Biochemist: A tyrosine on one of the target's helices sits among binder phenylalanines, so I'll take it as our landmark. The target is a DinB superfamily protein from Niabella, possibly just one domain of it: MKRTELIAQHLIEVHEGNNWTSVAIADTISDIGWSEAFAPVPFSPNTIALLLGHIAYWNRIVAERGRGITPVIAGHNGFEVPEAGTGSWEKLKEVLFRSARELAEVIRQFDEAKLEMPVLPEHSSAYKNFQGQVEHAHYHLGQIVMIKKYLRSAG

The starting design is a 93-residue minibinder: DDFFDDFSFYVQEFLDFIRMLLPIFEHDFDGIFSSKDIYILVFGFVRFVSFFNSDEKLTKFIEKLLKVFETGDKDKKIKELKKILKELEEFEQ

Predicted starting complex, target first:
Amino acid sequence: MKRTELIAQHLIEVHEGNNWTSVAIADTISDIGWSEAFAPVPFSPNTIALLLGHIAYWNRIVAERGRGITPVIAGHNGFEVPEAGTGSWEKLKEVLFRSARELAEVIRQFDEAKLEMPVLPEHSSAYKNFQGQVEHAHYHLGQIVMIKKYLRSAG
Amino acid sequence: DDFFDDFSFYVQEFLDFIRMLLPIFEHDFDGIFSSKDIYILVFGFVRFVSFFNSDEKLTKFIEKLLKVFETGDKDKKIKELKKILKELEEFEQ
């Protein structure tokens, strides 16, 4: 199996799961309503919605880099979400999973021989960008799980 | 300003992580979080920063963080996390 295919599978697995007992974003948020997604917690400045937006934002930034495009990095760093509500929550989830599938396809099409080369001039390698976003998503998933557990137990 | 290419950004991620952990231990939040919940969170962070890290100083902070979880004493964990936080804040400057 190509390294690019393996990385793309890992990215999809952290978002959508792999039929094992491992935690994935899709399973974690499947029963979260909009009020929980936008609810604040005392141990983090981030909500579940903000974390999803941030992950989706970086999925798209890394996808553009994989296409050879230098994206402008916004000051909000992807921590920007629309006004709270059912519609915005459903849209945010749709955006997240679409961004992951788009990034996975960019990774699959990427020339494996270039993985250890800078993804763009003066940037880290394509491998660090692609696999790094997988690790980044896992880290924020851990935060989402903690926030969910707090909200479900604090009632 | 580039999330994956800026060393100072990873120092800030470390600061933010410790600042999240401290309230979890200090306030206990009515015992909501198990040791397993905390270990999953910490290992996710360590995997993330270790993946990018080539700096010896940041490696030392990762080692210090992991060592905190070798003790069972919550008050000692809080003390060590506060020490790591102070050292990171001084390092950032």

Structural biologist: That landmark is target Tyr139. Every structure and binding outcome here is computed, not measured. The binder meets the target through its first two helices, the loop between them and its N-terminal loop. Each round makes replacements in the current lead, the best design so far.

Biochemist: Does I32D+F45I leave the starting design's predicted affinity intact?

Structural biologist: No, predicted affinity drops sharply. Ile32, in the binder's connecting loop, rests against target Lys149, Tyr150 and Ser153. Aspartate trades that packing for a hydrogen bond to Ser153. On the binder's second helix, Ile45 still reaches target Tyr139, but without an aromatic ring. Both replacements probably bury less nonpolar surface, though their effects can't be separated. Neither is kept.

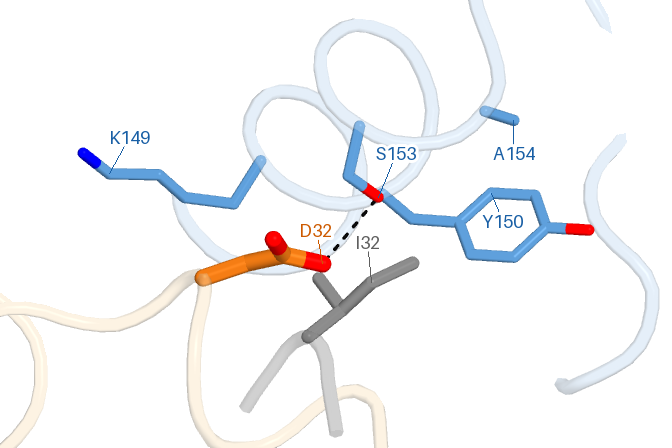
I32D is shown with the old side chain in gray, the new one in orange, and target Lys149, Tyr150, Ser153 and Ala154 in blue. Dashes in these pictures mark polar contacts in a single prediction; a bond that most other predictions lack is treated as absent in the text.

Biochemist: True or false: F33I+F48R is predicted to bind less tightly than the current lead.

Structural biologist: True, by a wide margin. In the lead, binder loop residue Phe33 nestles among target Phe43, Met146, Lys149 and Tyr150, while Phe48 on the second helix lies against target Glu135, His136 and Tyr139. The variant can't be placed reliably, so its contacts are unknown. Losing both rings plausibly removes important packing.

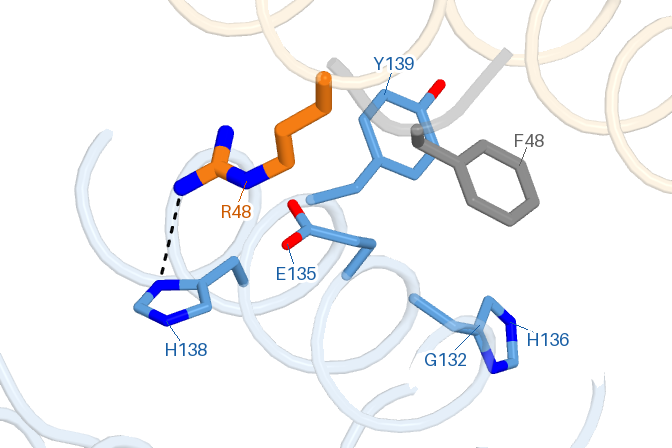
F48R is shown with target Glu135, His136 and Tyr139.

Biochemist: Is the modelled binder worse after I24M+F33I?

Structural biologist: Yes, it is predicted to bind worse. On the binder's first helix, Met24 keeps isoleucine's contact with target Phe43 and adds Met146, but Ile33 loses target Lys149. Farther away, binder Phe4 leaves target Val62, and binder Asp5 loses its hydrogen bond to the target's Ser124 backbone. I suspect the smaller side chain at 33, although this pair doesn't isolate it.

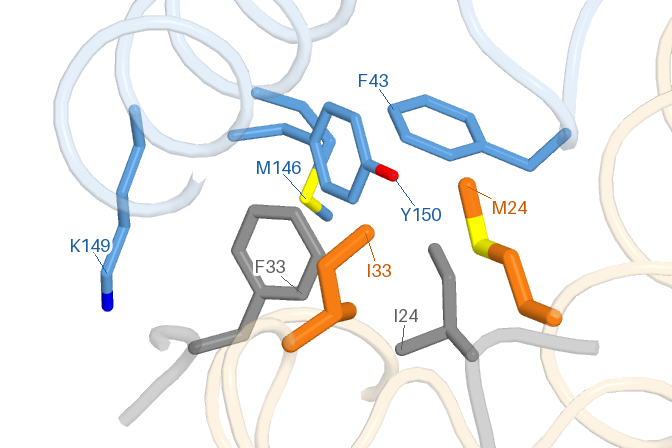
I24M+F33I is shown with target Phe43, Met146, Lys149 and Tyr150.

Biochemist: Does F29Y preserve the computed affinity?

Structural biologist: Yes, it comes out about the same. Either ring at this binder loop position lies against target Pro42, Phe43 and Tyr150, so the hydroxyl seems to be tolerated without adding anything. The starting design remains the current lead.

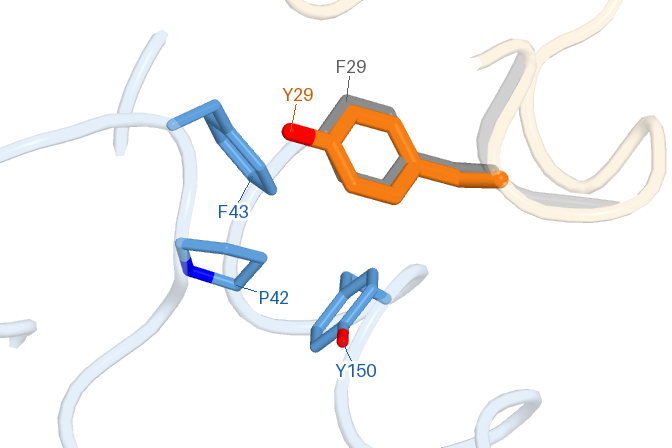
F29Y is shown with target Pro42, Phe43 and Tyr150.

Biochemist: True or false: F48Y is expected to bind less tightly than the current lead.

Structural biologist: False; it is predicted to bind more tightly and becomes the current lead. Binder Tyr48 meets target Glu135, His136 and Tyr139, just as phenylalanine does. A hydroxyl may suit those partly polar neighbours while the ring preserves the packing, but no new hydrogen bond appears to explain the gain.

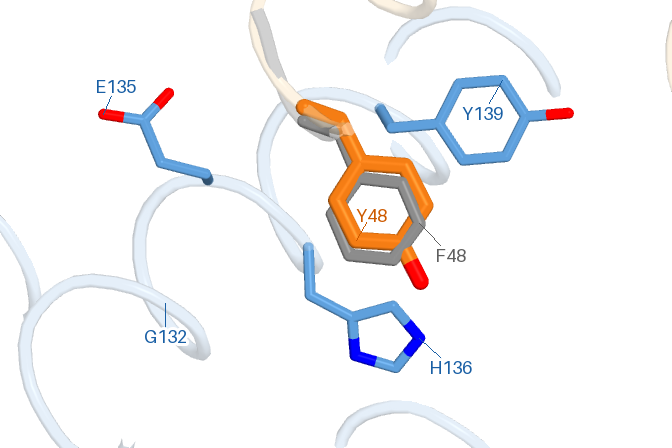
F48Y is shown with target Gly132, Glu135, His136 and Tyr139.

Biochemist: Does I24L+F29H make for a worse binder in the predictions?

Structural biologist: Yes, it fares worse. Binder Leu24 keeps target Phe43 and also reaches Met146, but His29 has no stable contact, whereas Phe29 touches target Pro42, Phe43 and Tyr150. The smaller, more polar histidine may suit that hydrophobic patch poorly, though leucine could share the blame.

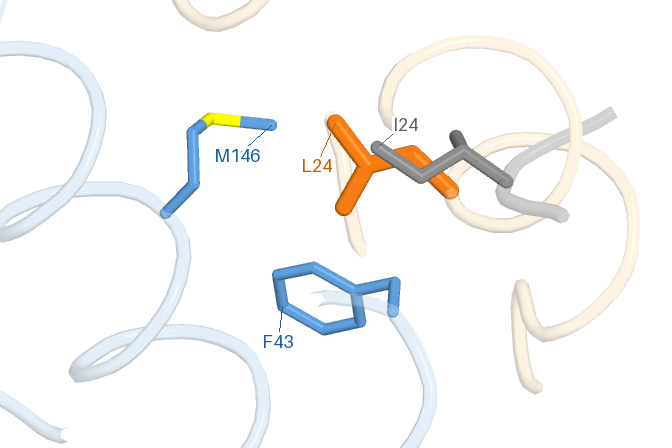
I24L is shown with target Phe43 and Met146.

Biochemist: Does predicted affinity hold up with F45W?

Structural biologist: No, it drops. Binder Trp45 leans on target Tyr139 as Phe45 does, so the contacts offer no clear cause. The larger ring finds no new partner and may fit the space less well.

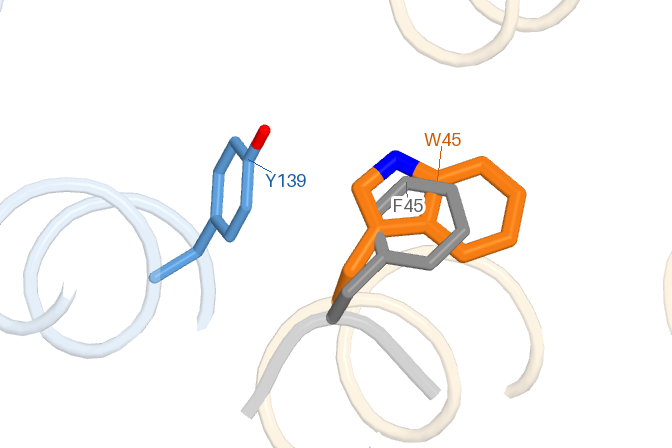
F45W is shown with target Tyr139.

Biochemist: True or false: P23K+G44A weakens modelled binding relative to the current lead.

Structural biologist: False; modelled binding tightens, and both replacements carry forward. On the binder's first helix, Lys23 touches target Phe43 as proline does. On the second, Gly44 grazes target Tyr139, and alanine also brushes His138. With so little change in contacts, helix stability is a plausible reason: proline interrupts backbone hydrogen bonding, and glycine is very flexible. Neither replacement can take the credit alone.

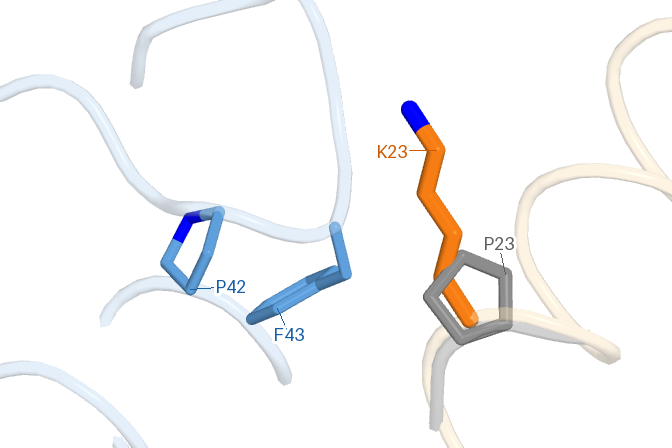
P23K is shown with target Pro42 and Phe43.

Biochemist: Is R47Y predicted to be a worse binder than this new lead?

Structural biologist: Yes, it is. Arg47, on the binder's second helix, lies along target Glu135 and forms a salt bridge with it. Tyrosine only skims that glutamate. The loss of the complementary positive charge is the likely cause, and arginine stays.

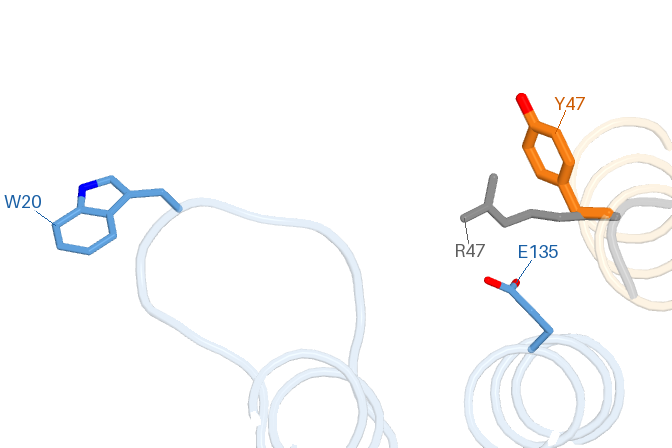
R47Y is shown with target Trp20 and Glu135.

Biochemist: Does L22V+I24M leave the computed affinity unchanged?

Structural biologist: No, computed affinity actually increases, making this the current lead. Binder position 22, on the first helix, has no lasting target contact as leucine or valine. Met24 keeps target Phe43 and adds Met146. Elsewhere, binder Met20, His27 and Asp37 gain contacts with target Gln143, Pro42 and Met146, respectively, while binder Phe4, Asp5 and Phe29 lose theirs with target Val62, the Ser124 backbone and Pro42.

Flexible methionine may help the interface settle differently. Yet reaching Met146 is no guarantee, since I24M+F33I and I24L+F29H do that too, and Val22 may contribute indirectly.

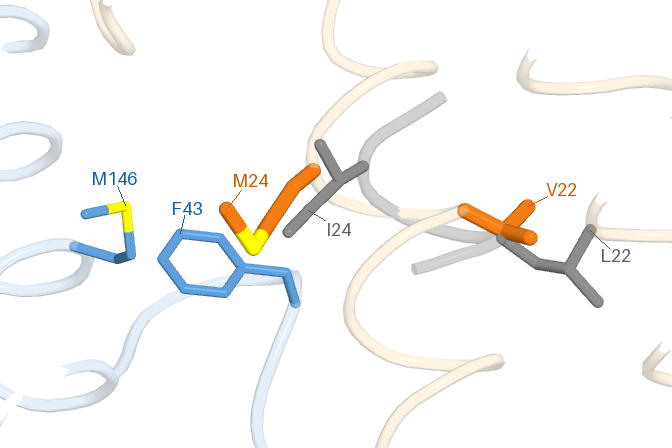
L22V+I24M is shown with target Phe43 and Met146.

Biochemist: True or false: I32Y has weaker predicted binding than the current lead.

Structural biologist: True, it comes out weaker. Binder Tyr32 keeps target Tyr150 and Ser153 but exchanges Lys149 for Ala154. The contacts just gained by binder Met20, His27 and Asp37 disappear, although its Phe4 and Phe29 pick up packing. The bulky ring may shift the loop away from a fit that isoleucine allows.

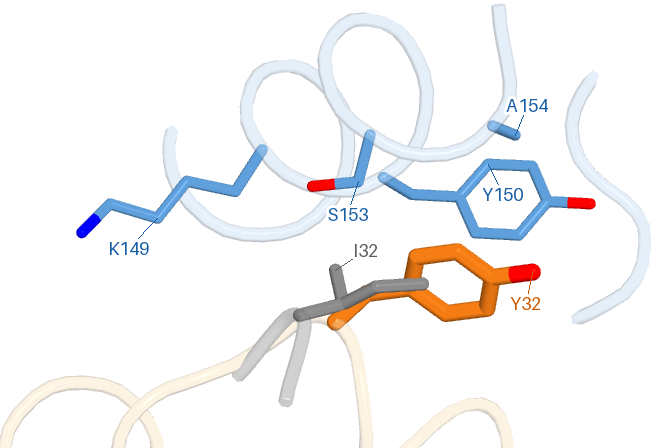
I32Y is shown with target Lys149, Tyr150, Ser153 and Ala154.

Biochemist: Is the binder expected to be worse than the current lead after I32Y+D37E?

Structural biologist: Yes, far worse in the prediction. Binder Tyr32 again swaps target Lys149 for Ala154. On the binder's second helix, Glu37 keeps aspartate's salt bridge to Lys149 but loses target Met146. Since the drop exceeds that of I32Y alone, the longer acid seems to add a penalty, at least alongside Tyr32. Keeping a charge doesn't necessarily keep the fit.

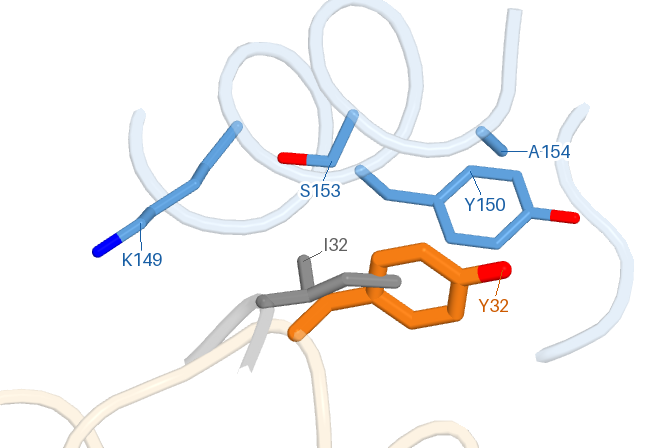
I32Y is shown with target Lys149, Tyr150, Ser153 and Ala154.

Biochemist: Does D1S+I32Y leave modelled affinity intact?

Structural biologist: No, it falls. At the binder's N-terminus, Asp1 only brushes target Arg65 and Ile73, and serine has no consistent partner here. Binder Tyr32 once more loses target Lys149 and reaches Ala154. The outcome resembles I32Y alone, which points to the tyrosine.

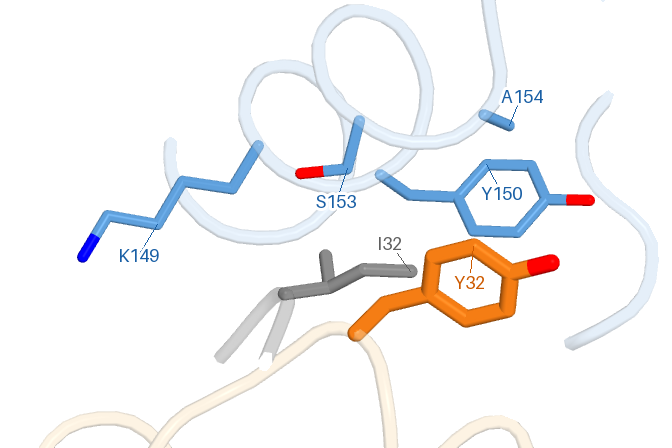
I32Y is shown with target Lys149, Tyr150, Ser153 and Ala154.

Biochemist: True or false: F33V+Y48T is computed to bind less tightly than the current lead.

Structural biologist: True, and the predicted loss is large. Binder Val33 retains target Met146 and Lys149 but loses the rings of Phe43 and Tyr150. Binder Thr48 touches target Glu135 and hydrogen-bonds to its backbone, but gives up His136 and Tyr139. Both side chains appear too short to span their patches, and the new hydrogen bond doesn't seem to compensate.

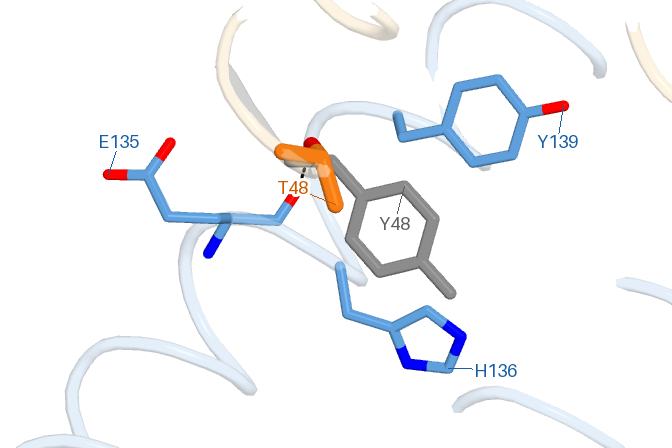
Y48T is shown with target Glu135, His136 and Tyr139.

Biochemist: Is predicted binding worse after D1S alone?

Structural biologist: No, it is about the same, and the lead keeps Asp1. The binder's tip trades glancing contacts with target Arg65 and Ile73 for equally faint ones with Glu122 and His123. That supports Tyr32 as the cause of the D1S+I32Y decline.

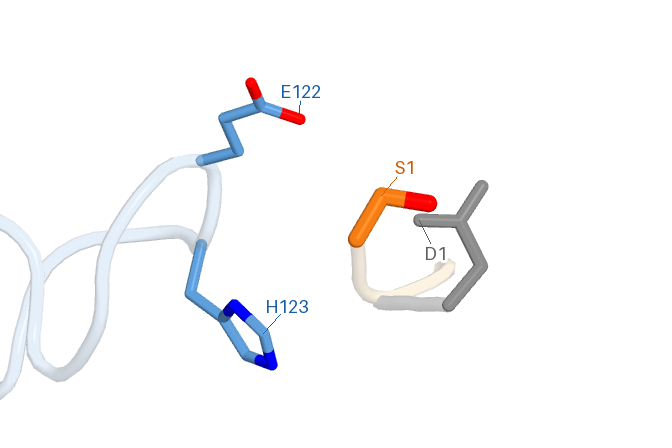
D1S is shown with target Glu122 and His123.

Biochemist: Does D5W+F45Y preserve the expected affinity?

Structural biologist: No, predicted affinity falls steeply. In the lead's N-terminal loop, Asp5 forms a salt bridge with target Lys128, whereas tryptophan merely grazes target Asn129. Binder Tyr45 stays against target Tyr139, while binder Met20 and Met24 lose target Gln143 and Met146, respectively. The missing charge pair may matter, as may a poorly accommodated hydroxyl at 45, but this round can't separate them.

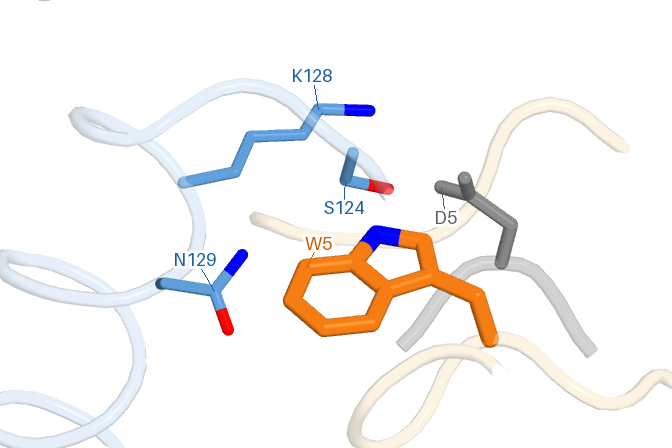
D5W is shown with target Ser124, Lys128 and Asn129.

Biochemist: Which design comes out best overall?

Structural biologist: The one carrying L22V+P23K+I24M+G44A+F48Y. It is predicted to bind far better than the start, with a confidently modelled interface. Its sequence is: DDFFDDFSFYVQEFLDFIRMLVKMFEHDFDGIFSSKDIYILVFAFVRYVSFFNSDEKLTKFIEKLLKVFETGDKDKKIKELKKILKELEEFEQ

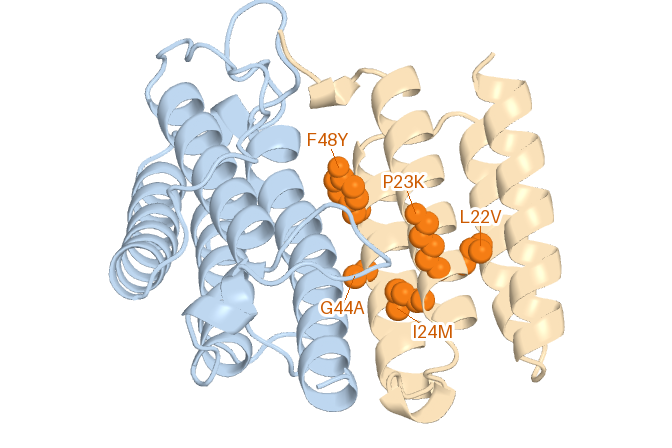
The whole final complex is shown with the target in pale blue, the binder in pale orange and the side chains of L22V+P23K+I24M+G44A+F48Y as orange spheres.

Biochemist: So what does this target want from a binder?

Structural biologist: The predictions favor broad aromatic and hydrophobic packing from the binder's second helix. That means tyrosine at 48 against target Glu135, His136 and Tyr139, and phenylalanine at 45 against Tyr139. Binder Leu41, Phe51 and Phe52 extend that surface, though no round tests them. Around target Phe43, Met146, Lys149 and Tyr150, the favored binder residues are a compact, nonpolar Ile32 and an aromatic Phe33, with phenylalanine or tyrosine at 29.

They also favor keeping the charge pairs: binder Arg47 with target Glu135 and, on less direct evidence, binder Asp37 and Asp5 with target Lys149 and Lys128. The binder's helix-friendly Lys23 and Ala44 are supported only as a pair, as are Val22 and Met24, while position 1 seems to matter little.

The predictions argue against shrinking the rings at binder positions 33 and 48, putting tyrosine at 32 or 47, or enlarging 45 to tryptophan. They also caution against giving up a well-packed side chain for a hydrogen bond.